User: How can a nanobody grip a surface that mixes exposed hydrocarbon with acidic side chains and backbone carbonyls? The target is an FeS assembly SUF system protein from Flavobacteriaceae, possibly a single domain of it.

Target: MENLEKENQIIDQLKMVYDPEIPVNVYDLGLIYDCKILAEDRVEILMTLTSPSCAMAGMIVDEVRERVSELDFIKKTTVELTWDPPWDKILMSDEALLLLGFM

Starting nanobody: QVQLVETGGGLVQPGGSLRLSCTASGFTSTPILMTWYRQAPGKQRELVAVIFTISNSTNYTDSVRGRFTISRDNTKNMVYLQMNSLKPEDTAVYYCNVPGSGSWGQGTQVTVSS

A model of the two together, with the target as the first chain:
Amino acid sequence: MENLEKENQIIDQLKMVYDPEIPVNVYDLGLIYDCKILAEDRVEILMTLTSPSCAMAGMIVDEVRERVSELDFIKKTTVELTWDPPWDKILMSDEALLLLGFM
Amino acid sequence: QVQLVETGGGLVQPGGSLRLSCTASGFTSTPILMTWYRQAPGKQRELVAVIFTISNSTNYTDSVRGRFTISRDNTKNMVYLQMNSLKPEDTAVYYCNVPGSGSWGQGTQVTVSS
Repeated sequence: MENLEKENQIIDQLKMVYDPEIPVNVYDLGLIYDCKILAEDRVEILMTLTSPSCAMAGMIVDEVRERVSELDFIKKTTVELTWDPPWDKILMSDEALLLLGFM
Repeated sequence: QVQLVETGGGLVQPGGSLRLSCTASGFTSTPILMTWYRQAPGKQRELVAVIFTISNSTNYTDSVRGRFTISRDNTKNMVYLQMNSLKPEDTAVYYCNVPGSGSWGQGTQVTVSS
């Protein structure tokens, strides 16, 4: 399986995880900064949150890890948080903003 | 290891156009987001535009919406910023960035002056 195909499957799982305050998935919100597919079927995800003081941070990180780990080709998923650069609402796509108007 | 090189800046009259280019190299995985920031003298660096590398979905800060277009070349790991209807307020050093890379280039100066 090519890494592009693996990346697309990981993205599909990330799109199932929603922010608790903004009803858009973490990928379309621009919260996912990096996704590395490593040796021994490991995946490392680097992500941020809309606010550094989010009380739900641990639950979101756990859900990302769980959803990505559902893929059969992955043995271990690690998720790290970063605030560099801090999240900005412009990191949401125009399509995500349109969806928020219809929800 | 990650390297970002911006080109295409210059001096242009108000109402003019420029196209910025960014070559991104040294990545071990496909970037998820590619962005342009700018920093005017005495101001904080601000996010200008973003593109999602897989869907090509985009977004812009309000002050450039309708005038600037971010785009990329999937085959070359290049990102572009087409800047039309330039205003003196757009004068800044422009930087491309891949969030999470930890890297910034030297930027390219855009000066809009009569």

Advisor: It has to cover the greasy parts while giving any buried polar group a partner. At the start, binder L47 and V50 rest on target I90 and L91, while CDR1 and CDR2 supply hydrogen bonds. Numbering is sequential along each chain, not by an antibody scheme. All structures and outcomes here are computed predictions, untested by experiment.

User: Each step changes the reference, the best design so far. Weaker or stronger: the binder with S29N/S57N/G100P?

Advisor: Much weaker, by prediction. Binder position 29 in CDR1 loses its hydrogen bond to target D34, and 57 in CDR2 loses its bond to target E95. The CDR3 proline settles against D34, apparently poor compensation.

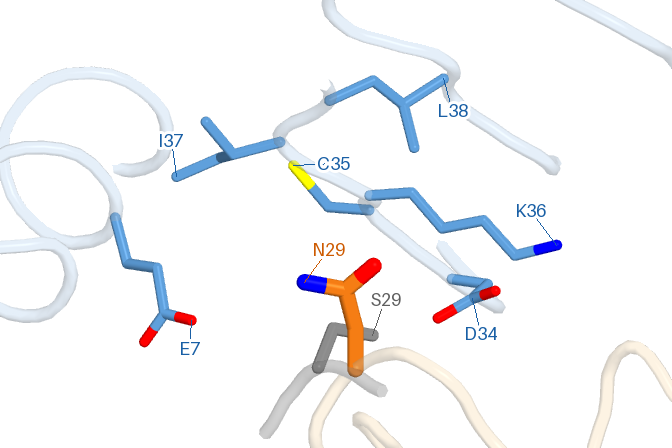
S29N near target D34 and K36, with the old side chain gray, the new one orange and target residues blue. In every panel, a dashed line is a polar contact in that particular model; the discussion ignores those that don't recur across predictions.

User: Is S29T/L33I/F52R bad news for binding?

Advisor: No, the prediction is neutral, so the reference stays. Binder R52 trades most of the ring's packing for hydrogen bonds to the backbone of target Y27 and L91. Binder T29 bonds to target C35's backbone instead of D34, and I33 meets target L91 instead of G30. Gains and losses may cancel.

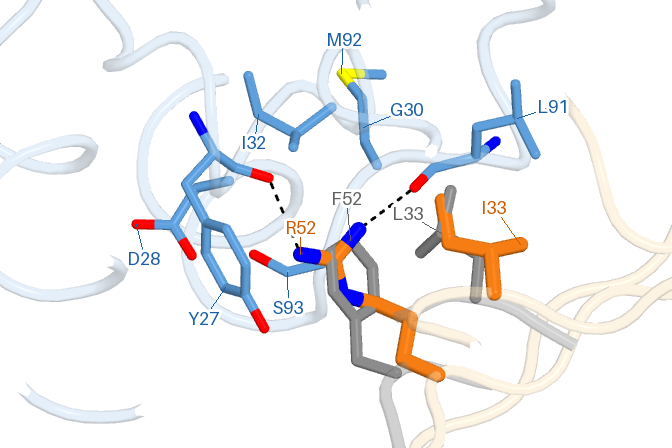
F52R and L33I near target Y27, G30 and L91.

User: Which binds more tightly, the S57A/T58R variant or the reference?

Advisor: The reference is predicted to. Binder A57 has no hydroxyl for target E95, and position 58 loses its backbone pairing with target D94. Arginine might seem suited to this acidic patch, but it only grazes D94.

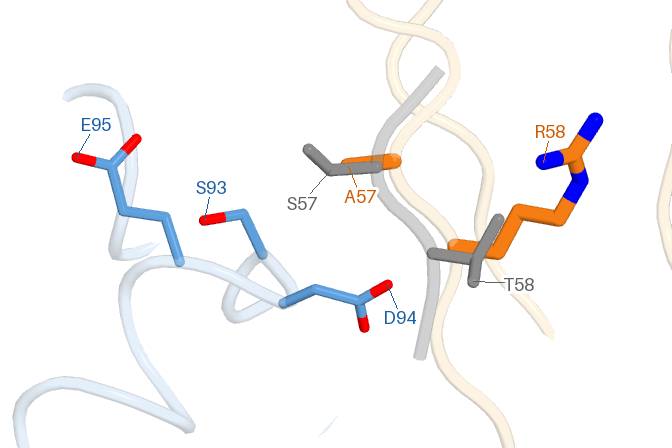
S57A and T58R beside target S93, D94 and E95.

User: Is the effect of N59D/P99A on affinity positive, negative or null?

Advisor: Strongly negative in the prediction, with no reliable placement of the binder. Its N59 bonded to the backbone of target I90 and M92, and its P99 lay against target Y33 and P85. Aspartate cannot donate to carbonyls and alanine covers less surface, so either could contribute.

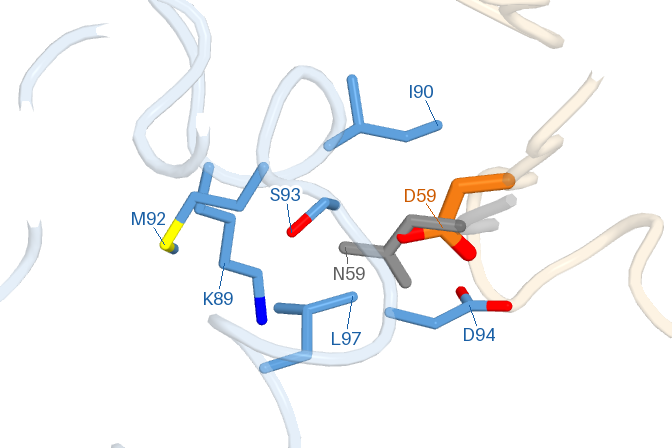
N59D near target I90, M92 and D94.

User: Does L33M/N97L improve or worsen binding?

Advisor: It improves predicted binding and becomes the reference. In CDR3, binder L97 packs against target P85, which asparagine only brushed, and framework Y37 joins it. Binder M33 makes only light contact, and S29 lets go of target D34 and K36. Covering the proline's nonpolar ring is a plausible source of the gain.

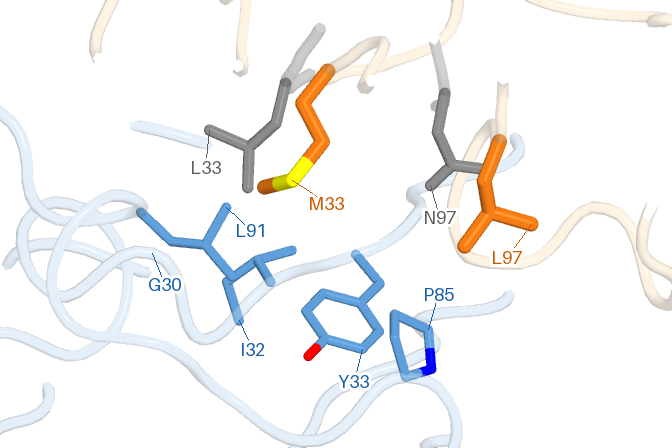
L33M and N97L near target G30, P85 and L91.

User: Weaker or stronger with F52A/N59D?

Advisor: Far weaker, as modelled. Binder A52 loses the ring's contact with target L91. Binder D59 still touches target I90 but no longer bonds to its backbone. Both aspartate variants fare badly, though each carries a second change.

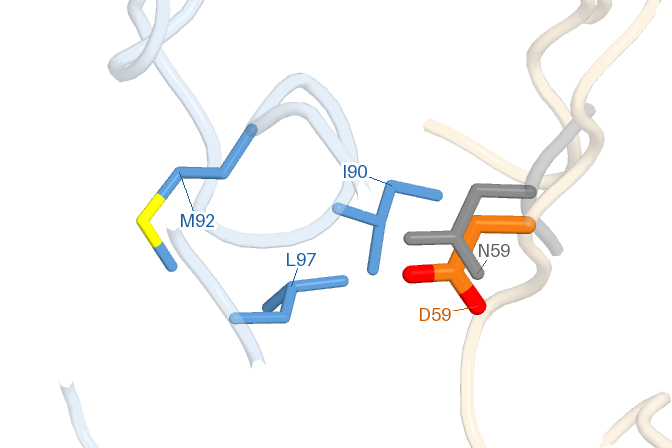
N59D beside target I90 and M92.

User: Is I32F/L97Y/G100F bad news?

Advisor: Yes, predicted binding suffers. Binder F32 adds target I11, Y27 and Y33 to its contacts, binder Y97 keeps target P85, and F100 reaches target D34 and K36. The interface looks richer, so the contacts don't explain the loss.

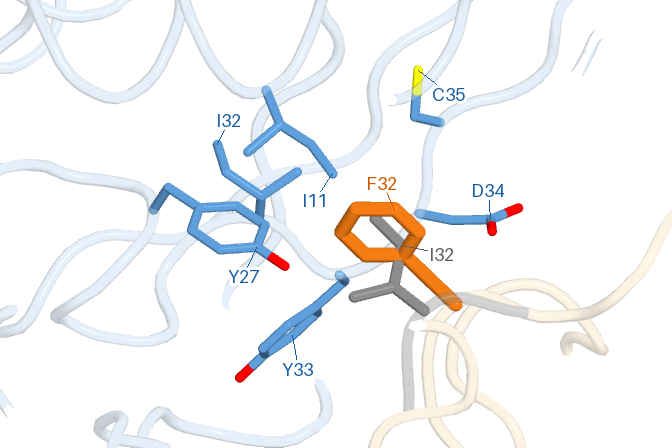
I32F among target I11, Y27, Y33 and D34.

User: Which holds on more tightly, N59F/P99E or the reference?

Advisor: The reference, by a wide predicted margin, and the variant's position is uncertain. Phenylalanine cannot replace binder N59's hydrogen bond to target I90, and glutamate would put charge where P99 met target Y33 and P85. Either mismatch could be responsible.

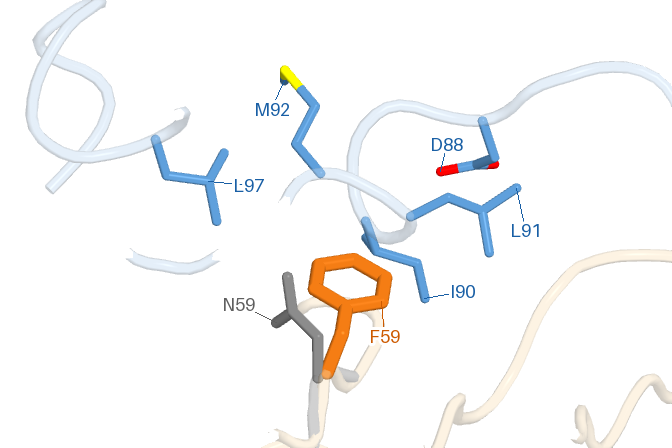
N59F near target I90 and L91, with the variant laid onto the earlier design's pose.

User: Is the effect of S29M/I54L/G100V positive, negative or null?

Advisor: Negative, as computed. Binder M29 spreads over target E7 and C35 to I37, V100 meets target D34, and L54 stays loose near target I11. Binder P99 slips off target P85. Hydrocarbon laid against charged residues may not repay that loss.

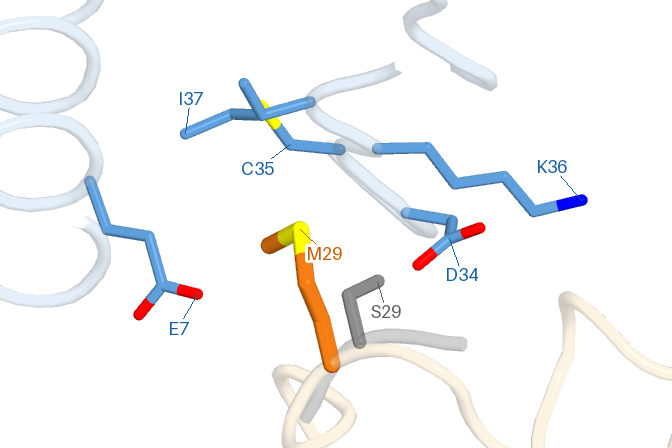
S29M near target E7, C35, K36 and I37.

User: Can you tell me whether F52Y/P99L helps or hurts?

Advisor: It is predicted to help, and both changes carry forward. Where phenylalanine only leaned on target L91, binder Y52 hydrogen-bonds to the backbone of target Y27, G30 and L91 and packs against Y27 and S93. Binder L99 keeps target Y33 and P85 and adds L91. CDR1 also gains bonds to target E7 and I37, so the credit can't be assigned to one change.

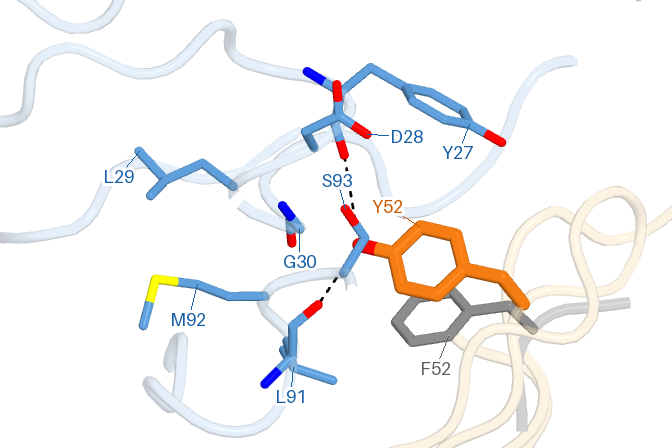
F52Y among target Y27, G30, L91 and S93.

User: Weaker or stronger with Y52R/T53V?

Advisor: Neither, by prediction, and the reference stands. Binder R52 bonds to the backbone of target Y27, D28 and L91, suggesting that another donor can serve here. Position 53 makes no lasting contact either way. Binder S57 releases target D94, while V50 regains target I90.

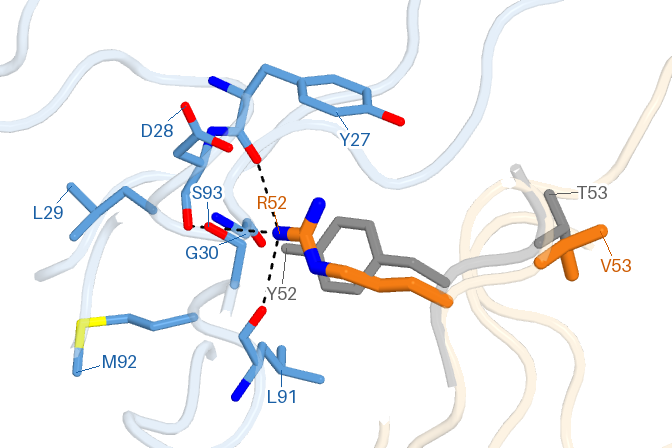
Y52R and T53V, with target Y27, D28 and L91.

User: Is T28I/M33I/I54R bad news?

Advisor: No, good news: predicted binding rises, making this the reference. Binder I54 only skimmed the target's first helix, whereas R54 forms a salt bridge with E7, hydrogen-bonds to N8 and packs on I11. Arginine's long stem and charged tip seem suited to that mixed surface. Binder I28 also finds target L38, while I33 sits more loosely than methionine.

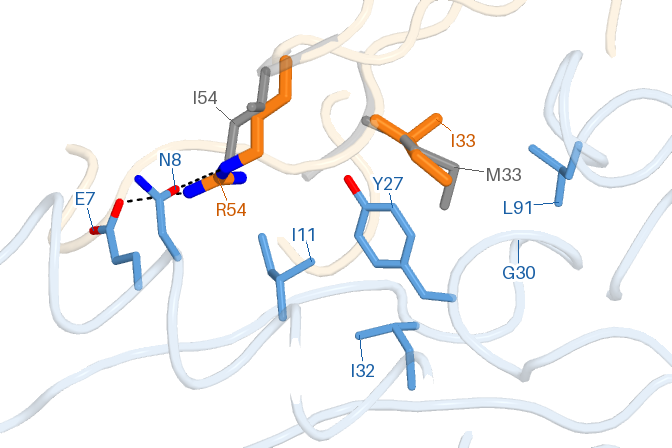
I54R and M33I near target E7, N8, I11 and L91.

User: Compare L97G/G100R with the reference: which is tighter?

Advisor: Neither; their predicted binding looks equivalent, so nothing is kept. Binder G97 gives up target P85, while R100 gains a salt bridge with target D34, which glycine hardly reached. One may offset the other.

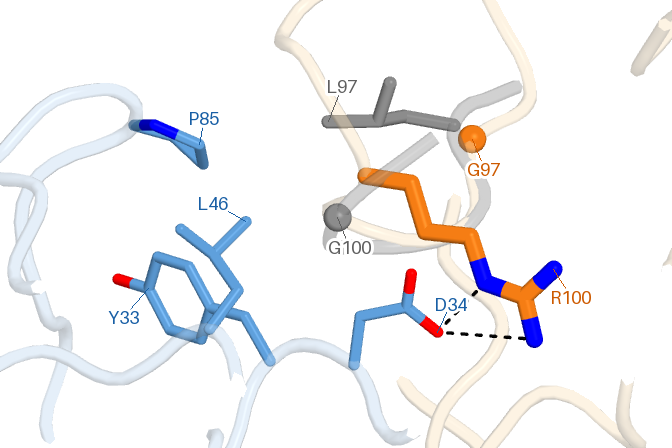
G100R and L97G near target D34 and P85.

User: Positive, negative or null for Y52H/L99I?

Advisor: Null, as predicted, leaving the reference in place. Binder H52 keeps only the backbone bond to target L91 and its contact with S93, while I99 covers the same residues as leucine. CDR1 shifts from target I37 and L38 toward D34 and K36. Tyrosine's full set of bonds seems dispensable here.

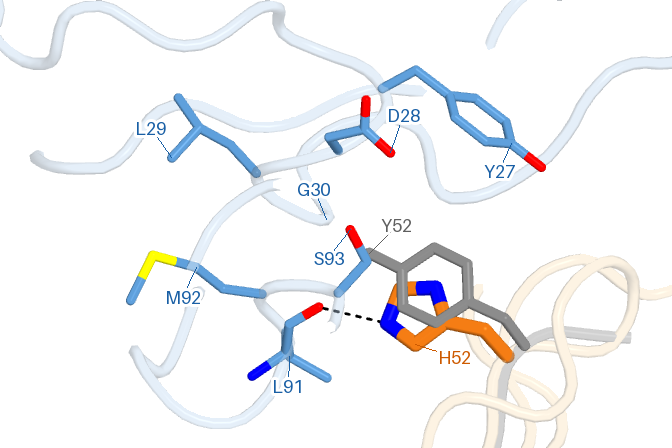
Y52H near target Y27, G30, L91 and S93.

User: Does I32L/S57T improve or worsen binding?

Advisor: It worsens it in the prediction. Binder L32 keeps target D34 but loses Y27, and T57 drops serine's hydrogen bonds to target D94. CDR1 also loses target I37 and L38. Even similar side chains branch differently, which may matter in a close fit.

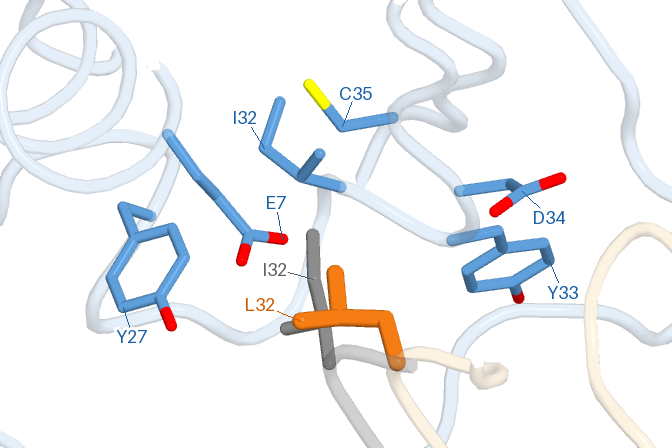
I32L near target Y27 and D34.

User: Weaker or stronger with V50W/Y52V/L97W?

Advisor: Predicted to be much weaker, with no dependable pose. Tryptophans might crowd the places where binder V50 met target I90 and L91 and binder L97 met target P85. Valine at 52 also cannot supply tyrosine's hydrogen bonds.

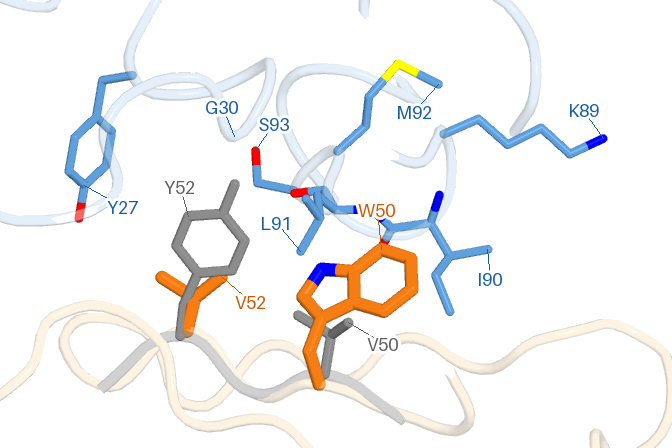
Y52V and V50W near target Y27, I90 and L91, with the variant laid onto the earlier design's pose.

User: Which design comes out best overall?

Advisor: The one carrying T28I/L33I/F52Y/I54R/N97L/P99L. Its predicted binding is far better than the start's, and its interface is modelled with confidence.

Final nanobody: QVQLVETGGGLVQPGGSLRLSCTASGFISTPIIMTWYRQAPGKQRELVAVIYTRSNSTNYTDSVRGRFTISRDNTKNMVYLQMNSLKPEDTAVYYCLVLGSGSWGQGTQVTVSS

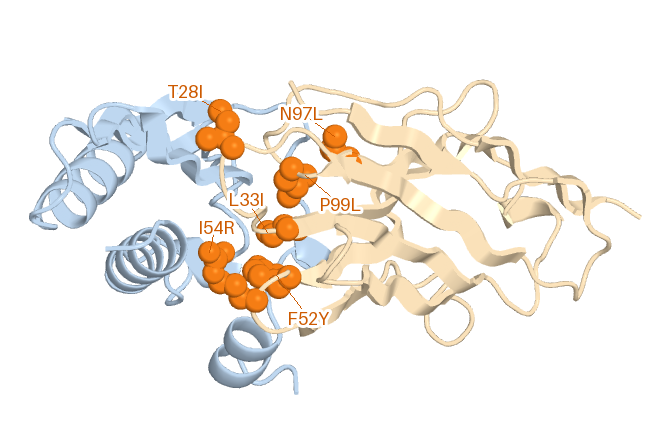
The final complex, with the target pale blue, the binder pale orange and side chains that differ from the start as orange spheres.

User: So what does this target want from a binder?

Advisor: The predictions favor moderately sized nonpolar side chains over target Y33, P85, I90 and L91, supplied by binder L47, V50, L97 and L99, with help from Y37. Binder I28 and I32 extend the packing to target L38 and Y27.

Around that, they favor well-placed hydrogen bonding. Binder 52 suits tyrosine, with arginine or histidine tolerated, against the target backbone near L91. Arginine at 54 complements target E7 and N8, while binder S29, T30, S57 and N59 engage target I37, E7, D94 and I90, respectively.

They argue against replacing binder I32, S57 or N59, putting a small aliphatic residue at 52 or alanine or glutamate at 99, and adding bulky rings at 50 or 97. Because the changes always come in groups, these preferences are inferences about each position.